User: The target is acyl-CoA thioester hydrolase from Haloechinothrix.

Target sequence: MPHQYPIQLRRADMDAYGHVNNVVYLSYIDEARQDMLASATGGGDLGENVVVAKHAISYLSPLVYRPERVRVDTVVRHVGDSSFTLAHEVRDEDTSYCRVESVLVAFDAVAGVSRHITDAERSALAGLT

Starting minibinder: MDDDRVLFYAIVLEITLRGVRIRIPVARSKDRGPFGYPPNFFDELKEFLEKVGRSDLLPILLNSPESPEEFADRLIRKLYDR

Structure prediction before any mutation:
């Protein structure tokens, strides 16, 4: 079961054409990722000591304003030594609007470099595949 | 199927250095293929690297005959020392 995070659309999210602005999808993704990592790690370092490095984004269908929520579904695609890949999908029951694959790097903010993902973090991420 | 057809594809770098974050589009295409760098990409990257004191990286990275996505991946490695 993917992690699911509800999104309430705002009129301010829309561009001049009445569709969710392309950049705003990344904000939905940021919220969902922070929620997923917080619940998976129980307050571990991945919630606070990770940086996004890259997004690969597929825009599938325009999303127009409506009061009904959409959601971000998230799964872990890959876990490397110091990085992991999340697959996100912004959708409702019928339609996928946007898919994002994000590369995250586990980071040591004090040393200013990447760090290895710990065994505890790896186990937490494995439960989300 | 038409519902799952990709309208367009984008690669975005997100770089954080010394507390400063930038999101820079690196590639965009209708069909998931690269079509080259967006306009002003290198100007924006240069300005950011100068702002955070890493203009030393730009000449080395620009001499590579790689795809925009491969360039982005290599820049990430240089920034994070991995």
């Amino acid at each position: 079961m993917p992690h699911q995070y509800p999104i309430q659309l705002r009129r301010a999210d829309m561009d001049a054409y009445g569709h969710v602005n392309n950049v705003v999808y990344l904000s939905y993704i940021d919220e969902a990722r922070q929620d997923m990592l917080a619940s998976a790690t129980g307050g571990g370092d991945l919630g606070e000591n990770v940086v996004v490095a890259k997004h690969a984004i597929s825009y599938l269908s325009p999303l127009v304003y409506r009061p009904e929520r959409v959601r971000v579904d998230t799964v872990v695609r890959h876990v490397g030594d110091s990085s992991f890949t999340l697959a996100h999908e912004v959708r409702d029951e019928d339609t996928s609007y946007c898919r994002v694959e994000s590369v995250l790097v586990a980071f040591d903010a004090v040393a200013g470099v990447s760090r290895h993902i710990t065994d505890a973090e790896r186990s937490a991420l494995a439960g989300l595949t | 199927m038409d519902d799952d057809r990709v309208l367009f594809y984008a690669i975005v770098l997100e770089i954080t250095l010394r507390g400063v974050r930038i999101r820079i589009p690196v590639a965009r295409s209708k069909d998931r293929g690269p079509f080259g760098y967006p306009p002003n990409f290198f100007d924006e990257l240069k300005e950011f690297l100068e702002k955070v004191g890493r203009s030393d990286l730009l000449p080395i990275l620009l001499n590579s005959p790689e795809s925009p996505e491969e360039f982005a991946d290599r820049l990430i490695r240089k920034l994070y020392d991995r």

Expert: All structures and binding effects here are predicted by computation rather than measured in a laboratory.

User: Is swapping binder Leu7 to Tyr something I'd regret ordering?

Expert: Not really; predicted binding is about unchanged. Both residues make a backbone hydrogen bond with target Tyr59 and rest against Tyr59, Leu60 and Ser61. The larger ring also reaches target Pro62, without evident benefit. The starting design remains the current lead.

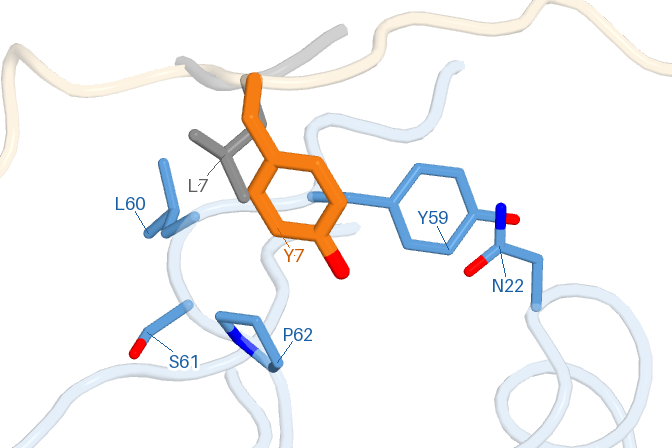
Leu7 to Tyr, with the old side chain gray, the new one orange, and target residues including Tyr59 through Pro62 blue. Dashes in these pictures mark polar contacts in a single prediction; the text follows the consensus of the predictions, so the two can differ.

User: Tell me whether Ala10 to Lys with Glu14 to Met leaves binding better or worse.

Expert: Far worse, by prediction. Binder Ala10 and Glu14 make backbone hydrogen bonds with target Ile57 and Ala53, pairing strand with strand. The variant cannot be placed reliably, so its contacts are unknown. The pairing may be disrupted, but neither swap can be singled out.

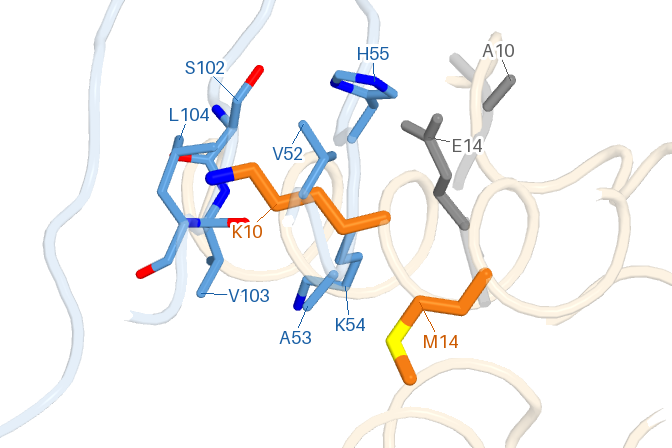
Ala10 to Lys and Glu14 to Met, laid onto the earlier pose near target Val52 through His55 and Ser102 through Leu104.

User: Does Glu14 to Arg help or hurt?

Expert: It hurts predicted binding badly. Besides its backbone bond, binder Glu14 leans against target Val52, whereas the arginine variant finds no dependable docking position. A longer side chain without the negative charge may not suit this end of the strand.

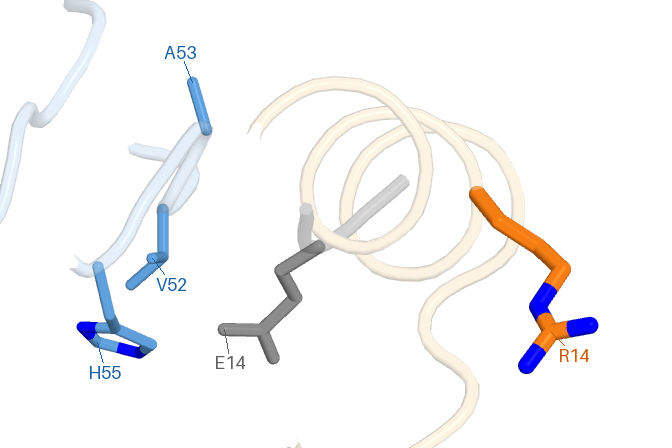
Glu14 to Arg, laid onto the earlier pose beside target Val52, Ala53 and His55.

User: Does a variant with Tyr9 to Arg and Arg18 to Pro bind more tightly than the current lead?

Expert: Yes, it is predicted to. Binder Tyr9 lies against target Ala56 and Ile57, while arginine meets Ser58. Binder position 18, in a loop, has no lasting contact either way.

Elsewhere, binder Thr16 reaches target Val51 and binder Tyr80 gains a backbone bond with target Ser114, though binder Glu69 loses its salt bridge to target Lys54. This round cannot divide the credit, and both swaps enter the current lead.

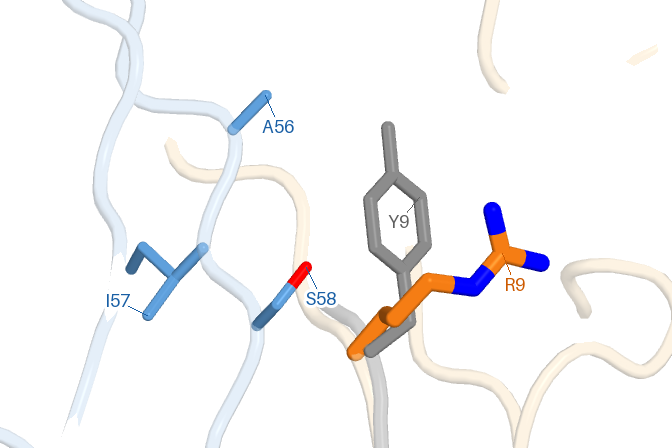
Tyr9 to Arg beside target Ala56, Ile57 and Ser58.

User: Were the binder to carry Phe8 to Tyr and Arg23 to Ser, how would it fare?

Expert: It is expected to fare worse than the current lead. Binder Tyr8 keeps phenylalanine's contacts with target Asn22 and Tyr59 and adds a hydrogen bond to Asn22. On the binder's second strand, Arg23 touches target Leu26 and forms a salt bridge with Asp30; short, neutral serine does neither. That loss is a plausible cause, though it is not isolated.

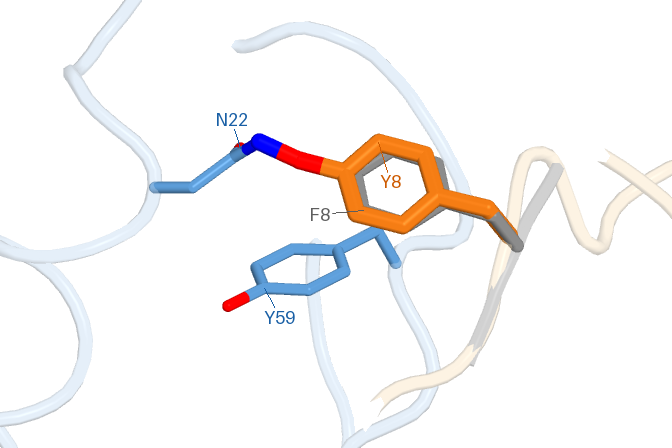
Phe8 to Tyr beside target Asn22 and Tyr59.

User: Would I regret ordering the reversal, Arg9 to Tyr?

Expert: Probably; modelled binding gets worse. Tyrosine keeps the contact with target Ser58 and adds Ile57, while target Lys54 regains binder Glu69 but loses binder Leu13. Since binder Pro18 stays in place, this round shows that Arg9 itself contributes, although the contacts do not clearly say why.

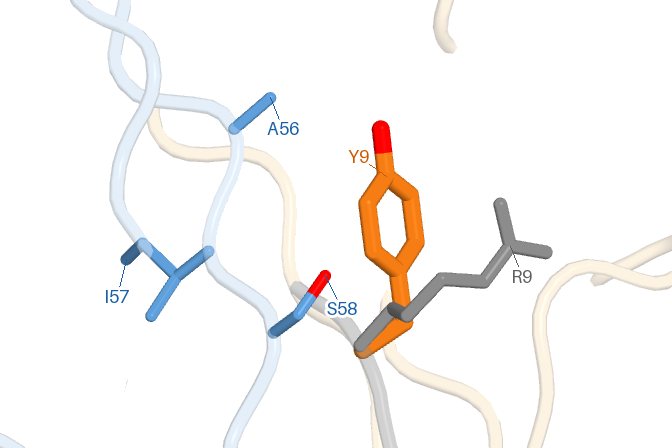
Arg9 to Tyr near target Ala56, Ile57 and Ser58.

User: Tell me whether Arg9 to Val binds better or worse than the current lead.

Expert: Much worse, in the predictions. Valine still touches target Ser58, but binder Leu13 parts from target Lys54, and binder Tyr80 loses its backbone bond with target Ser114. Valine usually suits strands, so side-chain reach or charge may matter more here than strand preference.

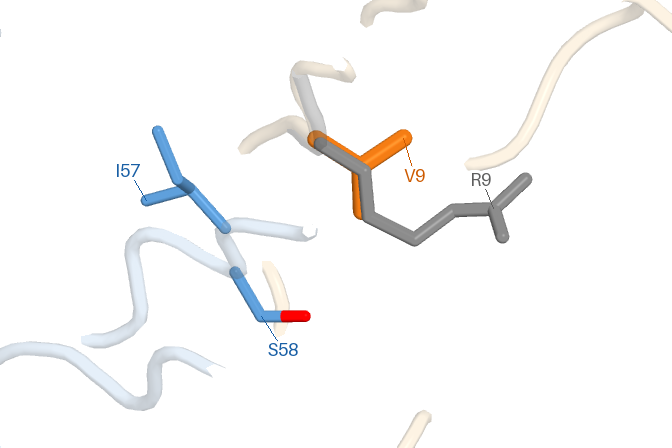
Arg9 to Val next to target Ile57 and Ser58.

User: Does Phe8 to Tyr with Asp81 to Gly help or hurt?

Expert: Neither; computed binding is about level, so the current lead stays. Binder Tyr8 again adds a hydrogen bond to target Asn22. In the binder's tail, Asp81 hydrogen-bonds to target Ser114, which glycine only grazes. The gain and loss may cancel, or both may be minor.

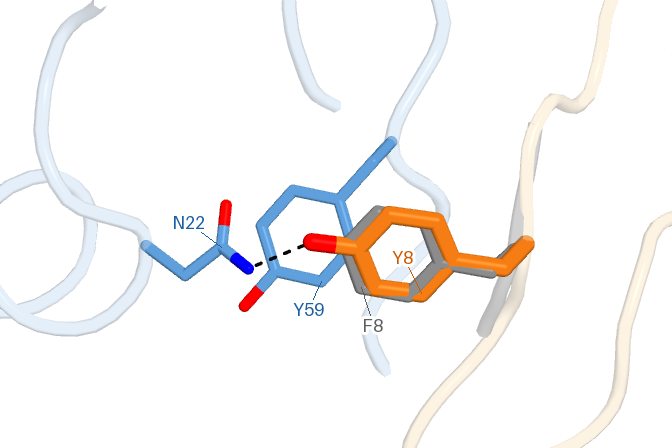
Phe8 to Tyr with target Asn22 and Tyr59.

User: Does the Phe42 to Ala variant bind more tightly?

Expert: Yes, tighter binding is predicted. Position 42 sits in the binder's first helix, and neither residue holds a target contact. Elsewhere, binder Arg21 gains a salt bridge with target Asp30 and binder Tyr80 meets target Ala53, while binder Thr16 leaves target Val51. Removing the bulky ring may let the binder settle differently. Ala42 joins the current lead.

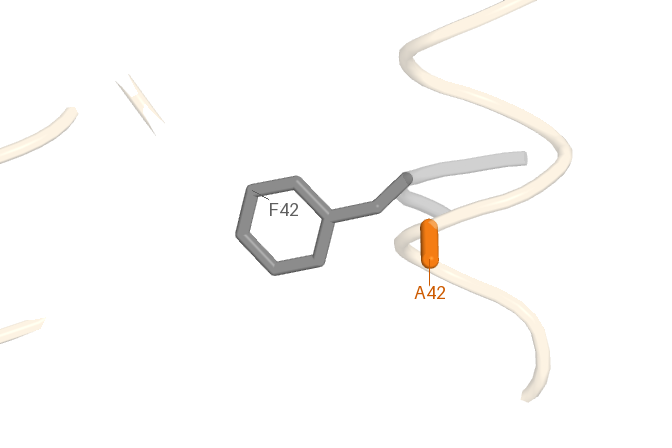
Phe42 to Ala, with no target residue close enough to draw.

User: How would the binder fare with Leu7 to Phe and Ile15 to Met?

Expert: Far worse than the current lead, by prediction. Binder Phe7 keeps the backbone bond with target Tyr59 but loses leucine's fit against Tyr59, Leu60 and Ser61. Further along the binder strand, either residue at position 15 only brushes target Val52. Binder Leu13 and Tyr80 also leave target Lys54 and Phe107. The lost packing may matter, but tyrosine is tolerated at position 7, so ring size alone is an unlikely explanation, and either swap could be responsible.

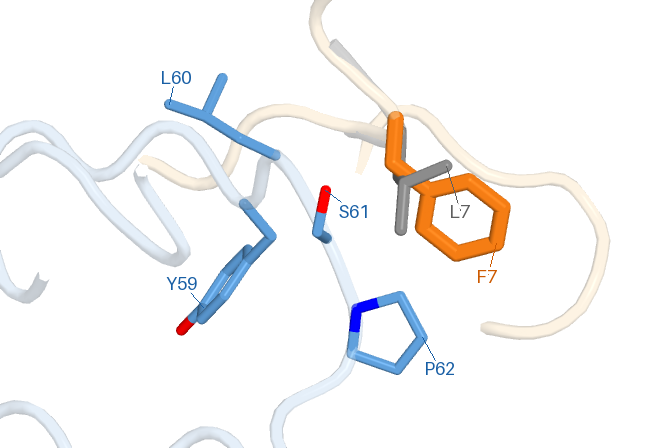
Leu7 to Phe beside target Tyr59 through Pro62.

User: Would I regret ordering Met1 to Ser with Phe8 to Tyr?

Expert: No, predicted binding improves. Binder Met1 has no stable partner, whereas Ser1 makes a backbone hydrogen bond to target Arg99. Binder Tyr8 keeps phenylalanine's backbone bond and contact with target Tyr59, this time without bonding to Asn22. The new terminal contact may help, but neither swap is tested alone. Both are carried forward.

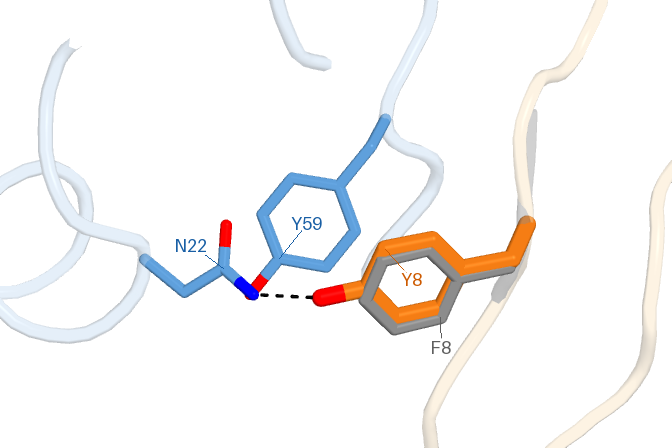
Phe8 to Tyr near target Asn22 and Tyr59.

User: Tell me whether Leu7 to Ile with Ala10 to Asn leaves binding better or worse.

Expert: Much worse, as modelled. Both positions keep their backbone bonds, but binder Ile7 touches target Leu60 without reaching Ser61. Binder Arg21 also loses its salt bridge with target Asp30, and binder Arg23 leaves target Leu26. Branching near the backbone at position 7, or a larger polar residue at 10, may shift the strands.

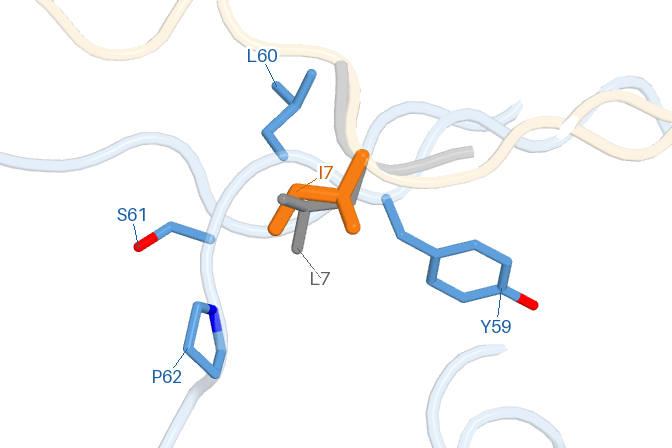
Leu7 to Ile beside target Tyr59 through Pro62.

User: Does Arg9 to Glu with Tyr80 to His help or hurt?

Expert: It hurts computed binding severely. Binder Arg9 rests on target Ser58, while Tyr80, in the binder's third helix, lies against target Val51, Ala53, Val105 and Phe107. The variant has no reliable placement. Reversing the charge, offering that hydrophobic patch a smaller, more polar ring, or both could be responsible.

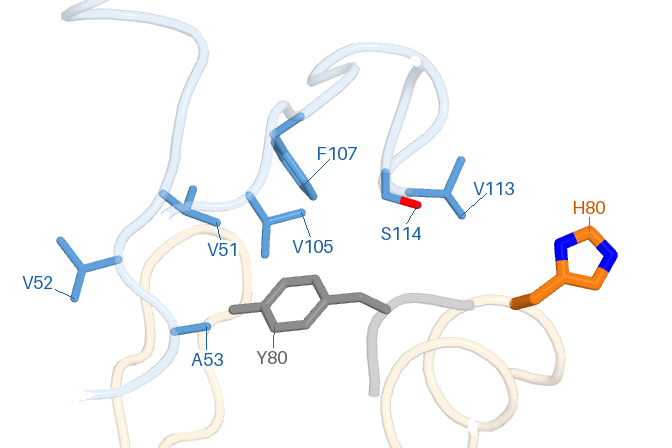
Tyr80 to His, laid onto the earlier pose near target Val51, Ala53, Val105, Phe107 and Ser114.

User: Does the Arg82 to Ile variant bind more tightly?

Expert: No; predicted binding is weaker. The binder's last residue trades contact with target Val113 for Val105, and binder Glu14 comes close to the similarly negative target Asp30. The rearranged tail or that repulsion may outweigh the packing gained along the strand.

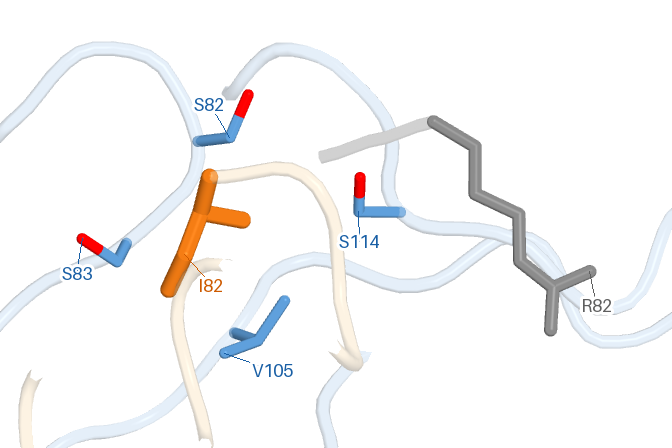
Arg82 to Ile, with the old binder laid onto the new pose near target Ser82, Ser83, Val105 and Ser114.

User: How would the binder fare with Val6 to Ala and Ile76 to Val?

Expert: It is expected to fare far worse. Binder Val6, just before the first strand, rests on target Leu60, which alanine only skims. In the binder's third helix, Ile76 spans target Ala53 and Lys54, while valine reaches only Ala53. Both swaps remove hydrophobic contact, a plausible cause, though their shares are unknown.

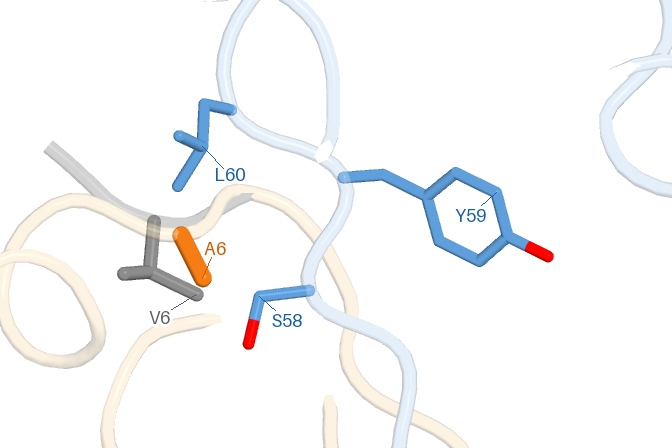
Val6 to Ala beside target Ser58, Tyr59 and Leu60.

User: Is Thr16 to Ser something I'd regret ordering?

Expert: Probably; predicted binding falls sharply. Neither residue holds a target contact, so direct interactions do not explain it. Binder Arg21 does approach the similarly positive target Arg33, and losing threonine's branch may loosen the binder's first strand.

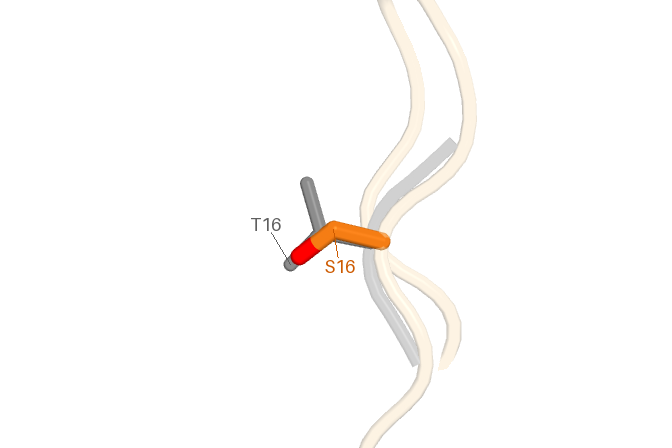
Thr16 to Ser, with no target residue close enough to draw.

User: Which design is best overall, and what does this target want?

Expert: The best carries Met1 to Ser, Phe8 to Tyr, Tyr9 to Arg, Arg18 to Pro and Phe42 to Ala. It is predicted to bind far better than the start, with a confidently modelled interface.

Final sequence: SDDDRVLYRAIVLEITLPGVRIRIPVARSKDRGPFGYPPNFADELKEFLEKVGRSDLLPILLNSPESPEEFADRLIRKLYDR

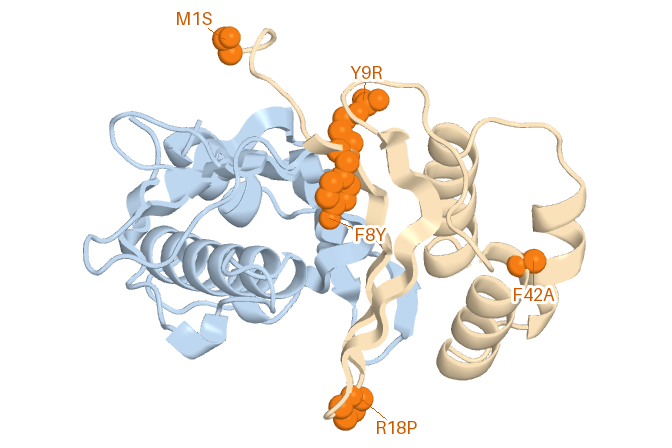
The final complex, with the target pale blue, the binder pale orange and the changed side chains as orange spheres.

The predictions favor a binder strand, positions 7 to 14, pairing backbone to backbone with target Ala53 through Tyr59. Along it, they favor leucine or tyrosine at 7, an aromatic ring at 8, arginine at 9 and glutamate at 14. Alanine looks safest at 10, though it is only replaced in paired swaps.

Around that strand, the favored design sets binder Val6 on target Leu60, binder Ile76 on target Ala53 and Lys54, and binder Tyr80 on the target's hydrophobic patch. Charges match too: binder Asp4 meets target Arg99, binder Asp73 meets target Lys54, and binder Arg21 and Arg23 meet target Asp30.

The predictions argue against trimming those hydrophobic side chains or giving up binder Arg9, Arg23 or Arg82. They also favor Thr16 and Ala42, so binder positions without a lasting target contact still deserve care.